# Nanobody variants against a Rieske domain-containing protein from Alphaproteobacteria

Target, Rieske domain-containing protein (possibly one domain of it): MEERKEMTWKLIEGADNVLENDMKEFEVDGVGILIARNATGYFAYPALCPHMEAQLAFGTCDGKLITCMQHLWQWDMETGDPVGMAEEPIKTYRTKHENGQVYIWFEEELKYAYMEE

Starting binder, a nanobody, numbered sequentially along the chain: DVQLQASGGGSVQAGGSLRLSCVASQNIFSTYISGWYRQVPGSQRERVALIFKDMTNYAGSVEGRFTISRDNAKNSIYLQMNNLKPEDSAVYYCRAEGSPDYWGQGTQVTVSS

This is the structural model for those sequences.
């Protein structure tokens, strides 16, 4: 039980190389994690779109919005709030950037309803 | 161990066209999100176009002017660039999003007014 708290901050090797206004999928403990970057820092999300099984890394990050290219749903990059046509928020993992490395707070995969069936 | 070789850059006047090619030493473009990035000196690389399966995605600044394509039999991706503008001048890099990423060496595109 105590080991779980000690392992909640996970280093994502290579995430510090994500370009500004871009994003890339990484794997943490077998789970797909999207890392996106803007001028203010790094942000983390489940790798798949809140709407349906689509890789968000194929979409766009413009420094303010994340856009899924499947149905063009958008979210505020920093808050996860839906924008325009999106009908539910994008879930977020807490991040930190220390000594040039990017970490996420990871206890378990954040899942959307469609993923649990 | 996979090598990507970008080519096709050059100098053209505004309004001109160029076609970039990127050949991989192995068949990787059918597996990974792949595409083209560009870099102006003093800035970081920026995404230009992606291809994955039968889908494409373009930066707004190039949409309608640039076309990405893939030929899996030749282990290649291409970027057709039409109506080039001086602001398109950059080194263009091909990429496949592996772990780690595969990057080409770059090919220079220079567009004069």
């Amino acid at each position: 039980m105590e080991e779980r708290k000690e392992m909640t901050w996970k280093l994502i090797e290579g995430a510090d190389n994500v370009l500004e206004n871009d994003m890339k999928e990484f794997e943490v403990d077998g789970v797909g994690i999207l890392i996106a970057r803007n001028a203010t820092g790094y942000f983390a999300y489940p790798a798949l779109c809140p709407h349906m099984e689509a890789q968000l890394a194929f979409g766009t990050c413009d420094g303010k919005l994340i856009t899924c290219m499947q149905h063009l749903w958008q979210w505020d990059m920093e808050t996860g709030d839906p924008v325009g046509m999106a009908e539910e928020p994008i879930k977020t993992y807490r991040t930190k950037h220390e000594n040039g490395q990017v970490y996420i707070w990871f206890e378990e995969e954040l899942k959307y309803a469609y993923m649990e069936e | 161990d996979v090598q990507l070789q970008a080519s096709g850059g050059g100098s053209v006047q505004a309004g001109g066209s160029l076609r970039l090619s990127c050949v991989a030493s192995q068949n990787i473009f059918s597996t990974y999100i792949s595409g083209w990035y560009r870099q102006v000196p003093g800035s970081q690389r920026e995404r230009v176009a992606l291809i994955f399966k039968d889908m494409t995605n373009y930066a707004g600044s190039v949409e309608g002017r640039f076309t990405i394509s893939r030929d899996n039999a030749k282990n290649s991706i291409y970027l057709q660039m039409n109506n080039l503008k001086p602001e398109d001048s950059a080194v263009y890099y091909c990429r496949a999003e592996g772990s780690p990423d595969y990057w080409g060496q770059g090919t220079q595109v220079t567009v004069s007014s």

All structures and binding outcomes described here were computed, not measured in a laboratory.

1. The first variant carried p.Phe52Ala, in CDR2 of the binder. It ranked worse than the starting design, which remained the running best. Phe52 had packed against the target's Gln55, in a loop, and Phe58, in a helix. With Ala52 the model gave no trustworthy placement, so no new contacts could be read. A likely reason is size: Ala removed the aromatic ring and put almost nothing in its place.

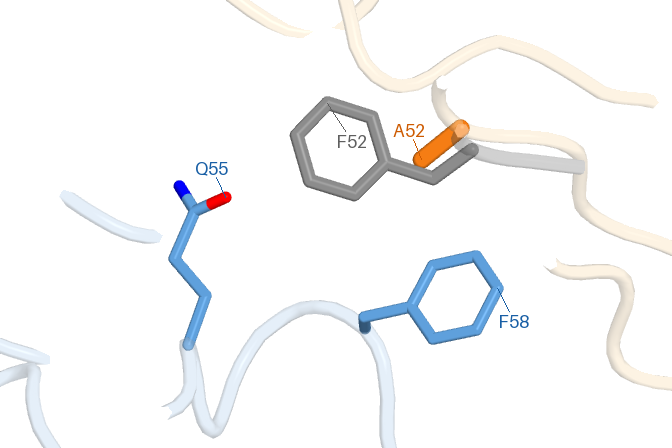
Close-up of p.Phe52Ala, with the old side chain in gray, the new one in orange and the target's Gln55 and Phe58 in blue. These views use one predicted model apiece and draw its polar contacts as dashes; some don't hold up in repeat predictions, and the text doesn't count them.

2. Two neighboring CDR2 mutations were made together, p.Ile51Val + p.Phe52Asn. The calculation strongly favored the pair, ranking it far better, and both were carried forward as the new running best. Asn52 still packed against the target's Phe58 and now hydrogen-bonded to Gln55, plausibly because its amide suits that polar partner better than an aromatic ring. Position 51 made only slight contact with Phe58 before and after. Elsewhere, the binder's Arg47 gained a hydrogen bond to the backbone of Ala57, while Arg95 lost its salt bridge with Asp22. The pair alone could not show how the benefit was divided.

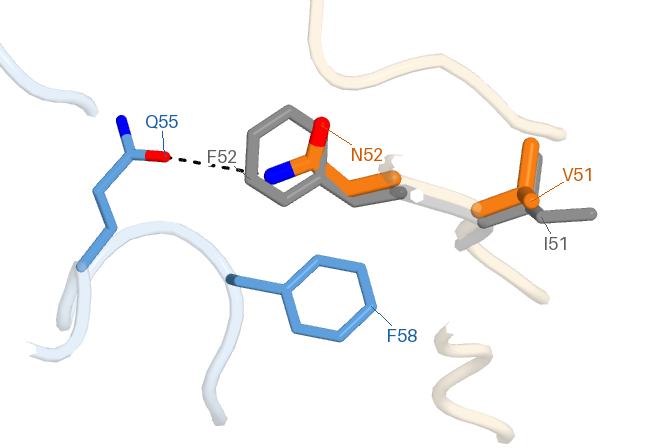
Close-up of p.Ile51Val + p.Phe52Asn, with the target's Gln55 and Phe58.

3. In CDR1, the next variant had p.Ile33Leu. Its predicted binding was weaker, and the running best was kept. Both Ile33 and Leu33 packed against the target's Ala57 and Phe58, so the listed contacts do not explain the loss. The two side chains are equally nonpolar but branch at different points, and a poorer fit of shape is one possible reason.

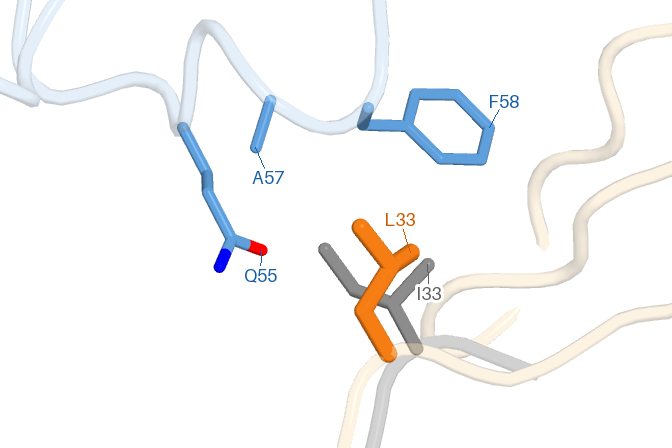
Close-up of p.Ile33Leu, with the target's Gln55, Ala57 and Phe58.

4. Another CDR2 pair followed, p.Leu50Met + p.Asn57Met. This variant ranked worse, so neither mutation was carried forward. Asn57 had used its side chain to hydrogen-bond to the backbone of the target's Phe58 and Gly59. Met57 kept packing against Phe58 and Met69 and reached Thr60, but it cannot form such hydrogen bonds, which may have contributed to the loss. Met50 touched Phe58 less than Leu50 had, and the bond between the binder's Asn52 and the target's Gln55 disappeared. The pair did not reveal which mutation was responsible.

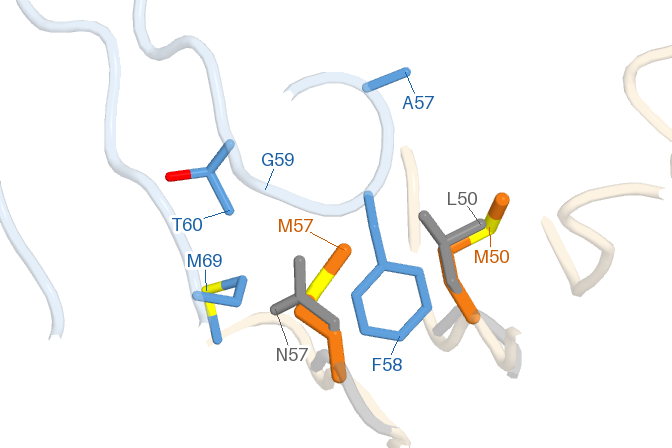
Close-up of p.Leu50Met + p.Asn57Met, with the target's Ala57, Phe58, Gly59, Thr60 and Met69.

5. At position 55, also in CDR2, the mutation was p.Met55Lys. The calculation disfavored it by a wide margin, and the running best stood. Met55 had packed against the target's Phe58, a nonpolar aromatic residue. No dependable pose emerged with Lys55. The change from a nonpolar side chain to a charged one is the likely difficulty.

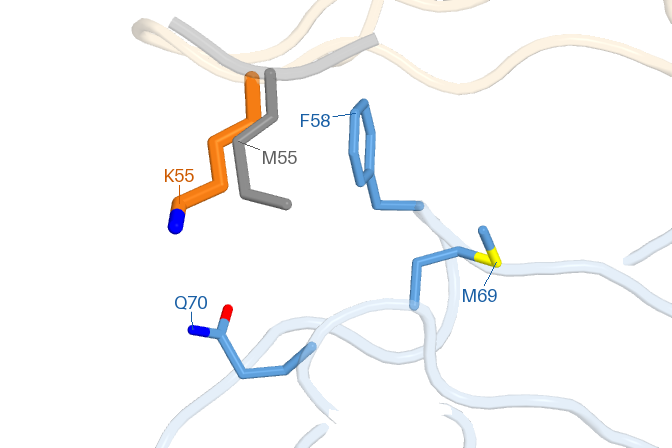
Close-up of p.Met55Lys, with the target's Phe58, Met69 and Gln70.

6. Position 52 was changed again, this time by p.Asn52Tyr. Predicted binding was far weaker than for the running best, which was retained. Asn52 had hydrogen-bonded to the target's Gln55 and packed against Phe58; the complex with Tyr52 could not be placed with confidence. Tyr's bulk may have fitted poorly in the new surroundings, although the starting design had carried the similarly large Phe there.

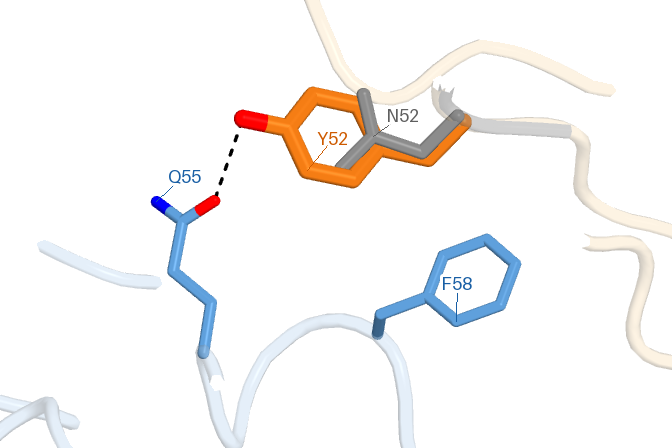
Close-up of p.Asn52Tyr, with the target's Gln55 and Phe58.

7. A smaller polar residue was then placed at the same position, p.Asn52Thr. It too ranked far worse, leaving the running best unchanged. The predicted complex was again too uncertain to show what Thr52 did near the target's Gln55 and Phe58. Thr is polar, but it lacks Asn's amide, and that may be why it was a poor substitute.

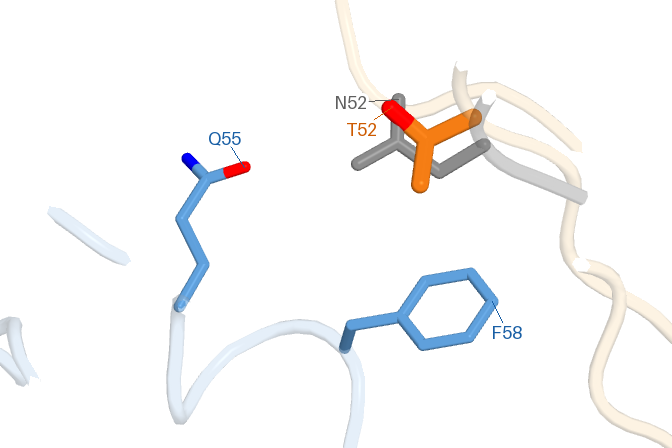
Close-up of p.Asn52Thr, with the target's Gln55 and Phe58.

8. The mutation p.Leu50Pro altered a CDR2 residue that packed against the target's Phe58. This was strongly disfavored by the calculation, and Leu50 was kept. No reliable arrangement was found for the variant. Pro's ring restricts the backbone, so it may have disturbed the shape of the loop as well as removing Leu's side chain.

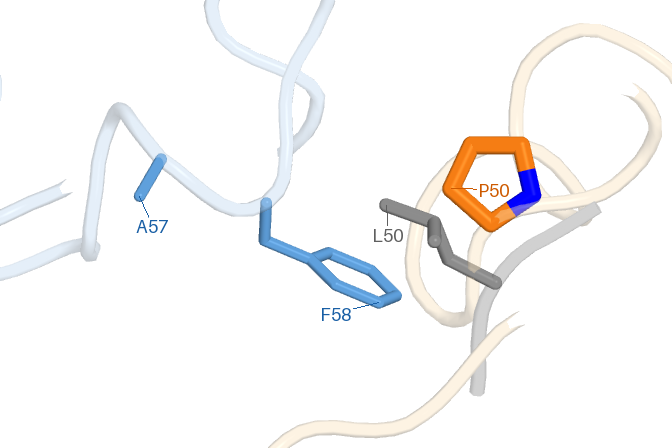
Close-up of p.Leu50Pro, with the variant laid onto the earlier design's pose and the target's Ala57 and Phe58 shown.

9. Positions 51 and 52 were next mutated together, p.Val51Ile + p.Asn52Asp. The variant ranked far worse, and neither mutation was retained. Val51 had made slight contact with the target's Phe58, while Asn52 had packed there and hydrogen-bonded to Gln55. Neither new residue had a trustworthy placement. Asp52 introduced a negative charge in place of a neutral amide, a possible handicap, but this pair could not separate its effect from that of Ile51.

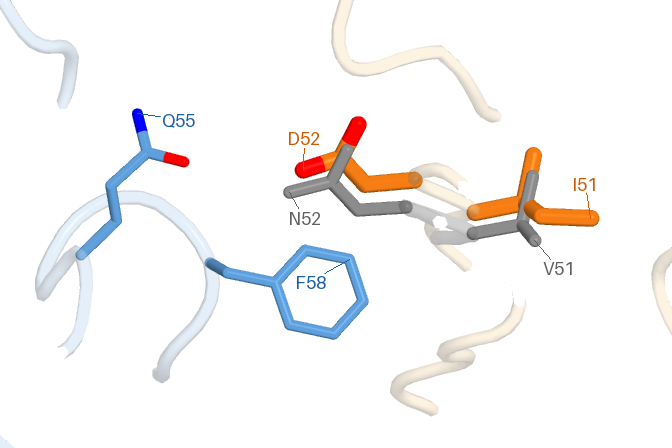
Close-up of p.Val51Ile + p.Asn52Asp, with the target's Gln55 and Phe58.

10. One mutation in CDR1 was joined to one in CDR3, p.Ile33Ser + p.Glu97Ser. Predicted binding became much weaker, so the running best was unchanged. Ile33 had packed against the target's Ala57 and Phe58, and Glu97 had only grazed Lys24. The model offered no firm pose for the variant. Replacing nonpolar Ile with small, polar Ser probably hurt, but the share due to Ser97 is unknown.

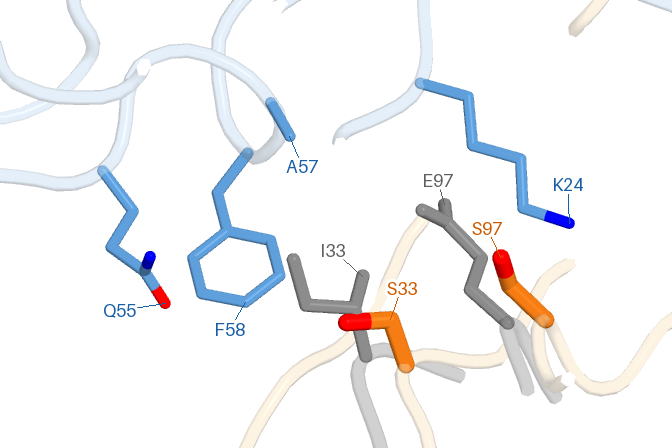
Close-up of p.Ile33Ser + p.Glu97Ser, with the target's Lys24, Gln55, Ala57 and Phe58.

11. CDR2 and CDR3 were changed together by p.Asn57Lys + p.Asp101Tyr. The calculation disfavored this variant heavily, and both original residues stayed. Asn57 had hydrogen-bonded to the backbone of the target's Phe58 and Gly59, and Asp101 had formed a salt bridge with Lys24. The new contacts were too uncertain to interpret. Tyr cannot replace Asp's negative charge opposite Lys24, which may be part of the reason; the two effects were not separated.

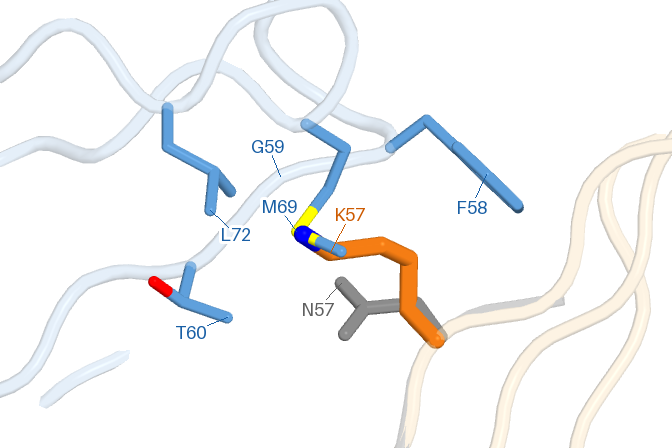
Close-up of p.Asn57Lys, with the variant laid onto the earlier design's pose and the target's Phe58, Gly59, Thr60, Met69 and Leu72 shown.

12. The single mutation p.Val51Ile restored the starting residue at position 51 while leaving Asn52 in place. It ranked far worse than the running best, which kept Val51. Contact with the target's Phe58 was slight either way, but the predicted pose shifted and the binder's Gln44 lost its hydrogen bond to the backbone of Glu20. Ile's slightly larger side chain may have disturbed the fit. The result also showed that Asn52 without Val51 fell well short of the pair.

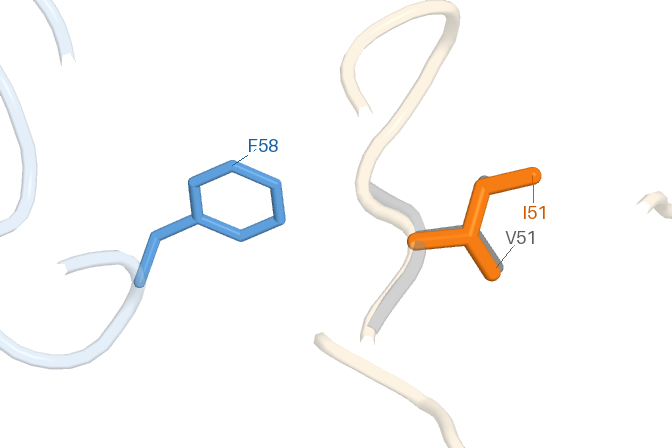
Close-up of p.Val51Ile, with the target's Phe58.

13. CDR1 was tested again with p.Ile33Thr. This variant ranked worse, and Ile33 was retained. Thr33 still packed against the target's Phe58 but no longer against Ala57, and the hydrogen bond between the binder's Asn52 and the target's Gln55 was lost. Thr branches where Ile does but is more polar, so reduced nonpolar packing is a reasonable explanation.

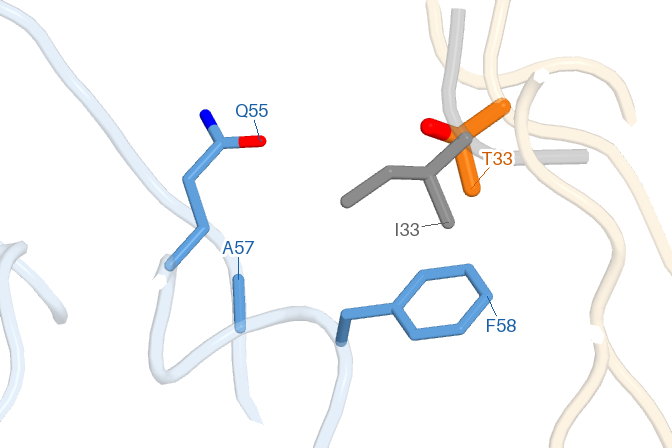
Close-up of p.Ile33Thr, with the target's Gln55, Ala57 and Phe58.

14. At position 55, the mutation p.Met55Leu exchanged one nonpolar residue for another. Predicted binding was nevertheless far weaker, and Met55 remained. Met55 had packed against the target's Phe58, whereas the variant had no pose firm enough to interpret. Leu is shorter and branched, so it may not replace Met's long, flexible side chain.

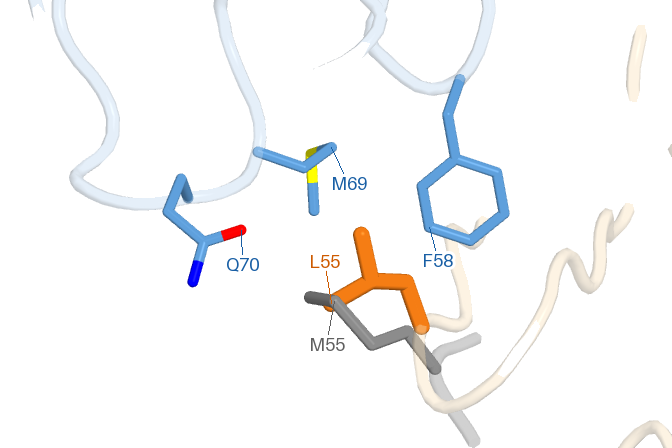
Close-up of p.Met55Leu, with the variant laid onto the earlier design's pose and the target's Phe58, Met69 and Gln70 shown.

15. The same residue was then changed by p.Met55Arg. It ranked far worse, so the running best did not change. Here the new contacts were visible: Arg55 still packed against the target's Phe58 and added a hydrogen bond to Gln70. Those contacts do not explain the result. A possible cost is placing a charged group where a nonpolar one had been.

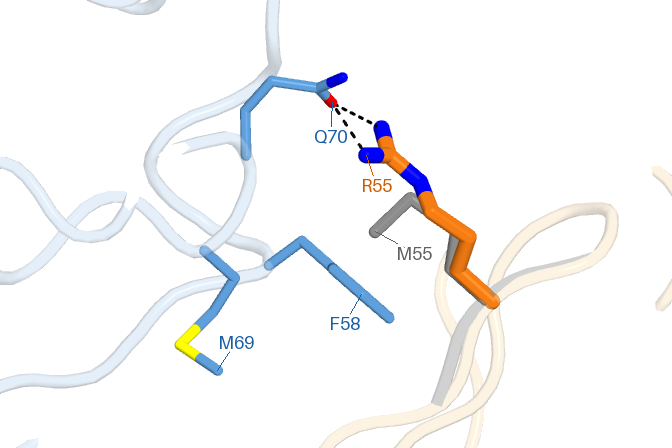
Close-up of p.Met55Arg, with the target's Phe58, Met69 and Gln70.

16. An aromatic residue was introduced at position 50 by p.Leu50Tyr. The calculation strongly disfavored the variant, and Leu50 was kept. Leu50 had packed against the target's Phe58, but Tyr50 gave no dependable complex. Tyr's larger, rigid ring may have been difficult to accommodate there.

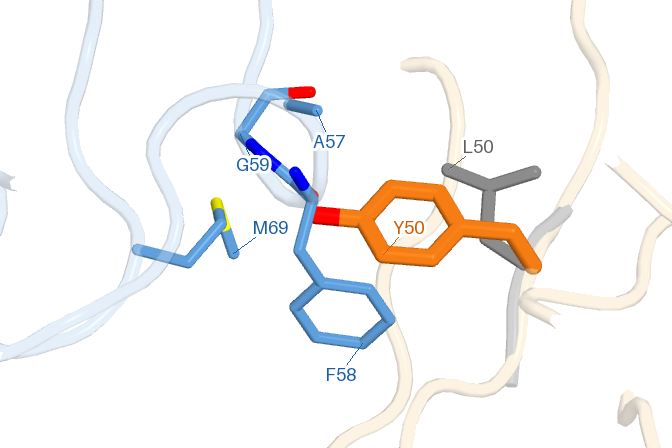
Close-up of p.Leu50Tyr, with the variant laid onto the earlier design's pose and the target's Ala57, Phe58, Gly59 and Met69 shown.

17. The mutation p.Leu50Met was now tested alone. It ranked better and was carried forward in the new running best. Met50 continued to pack against the target's Phe58. The binder's Arg95 regained its salt bridge with Asp22, while Asn52 lost its hydrogen bond to Gln55. Met's flexible nonpolar side chain may have suited this site. Since Met50 was favorable alone, the earlier loss with Met57 pointed toward the removal of Asn57.

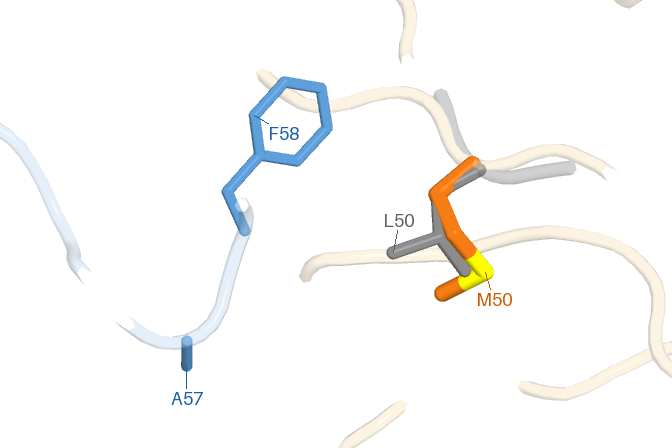
Close-up of p.Leu50Met, with the target's Ala57 and Phe58.

18. CDR2 and CDR3 mutations were combined in p.Met55Leu + p.Arg95Thr. Predicted binding was far weaker, and neither mutation was accepted. Met55 had packed against the target's Phe58 and Met69, while Arg95 had formed a salt bridge with Asp22 despite lying near the like-charged Lys24. The variant lacked a reliable pose. Thr95 cannot supply Arg's positive charge, but Leu55 had already been harmful alone in the previous background, so the contribution of Thr95 remained unclear.

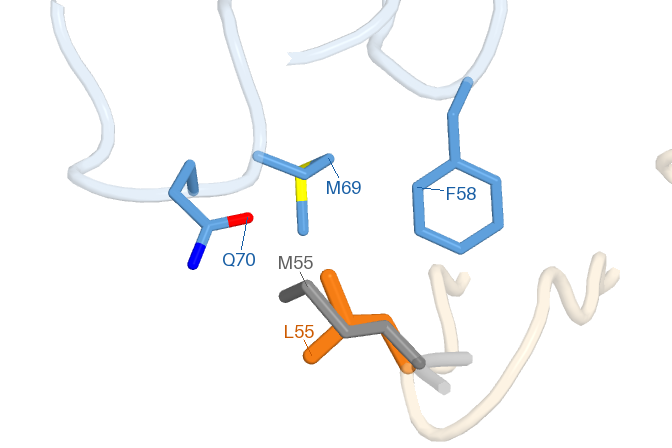
Close-up of p.Met55Leu, with the target's Phe58, Met69 and Gln70.

The overall best was the variant from trial 17, which carried p.Leu50Met + p.Ile51Val + p.Phe52Asn relative to the start. It ranked far better than the starting design, with moderate confidence in its predicted interface.

Final design: DVQLQASGGGSVQAGGSLRLSCVASQNIFSTYISGWYRQVPGSQRERVAMVNKDMTNYAGSVEGRFTISRDNAKNSIYLQMNNLKPEDSAVYYCRAEGSPDYWGQGTQVTVSS

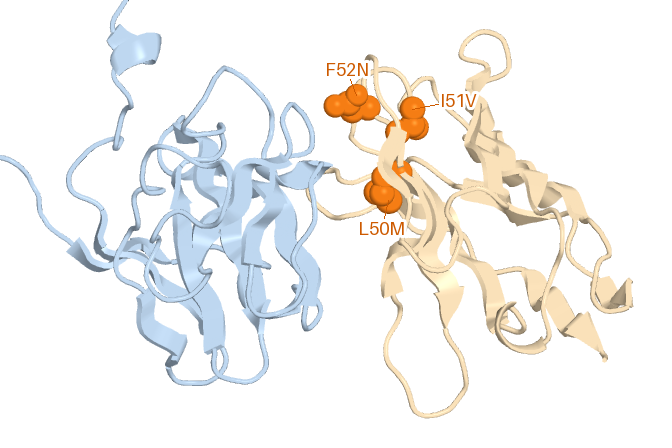
The whole final complex, with the target in pale blue, the binder in pale orange and the side chains that differ from the start as orange spheres.

What this target wants, according to the predictions, is a compact, mostly nonpolar CDR2 surface around its Phe58, supported by polar and charged contacts at the edges. At position 50, a flexible nonpolar Met was favored over Leu, while Pro and Tyr were strongly disfavored. Position 55 favored Met: Leu, Lys and Arg all ranked far worse, so neither nonpolar character nor added hydrogen bonding was enough by itself. At position 33, the predictions favored Ile over Leu and Thr; Ser also failed, though only alongside another mutation.

Positions 51 and 52 are best considered together. Val51 with Asn52 was strongly favored, and returning to Ile51 was costly. Tyr and Thr were poor replacements for Asn52, while Asp was tested only with Ile51. Asn52's hydrogen bond to the target's Gln55 was absent from the final design, so that bond does not appear essential.

Asn57 is worth keeping for its hydrogen bonds to the backbone of the target's Phe58 and Gly59, although its replacements were tested only in pairs. Charge matching also looks sensible: in the final model, the binder's Arg47 and Arg95 faced the target's Asp22, and Asp101 faced Lys24. Arg47 was never mutated, and Arg95 and Asp101 were never tested alone, so their individual importance remains an inference. The same caution applies to Tyr37, Gln44 and Gly98, which contacted the target but were not varied. The predictions therefore favor preserving these contacts, avoiding bulk at position 50 and charge at position 55, and testing changes singly before combining them.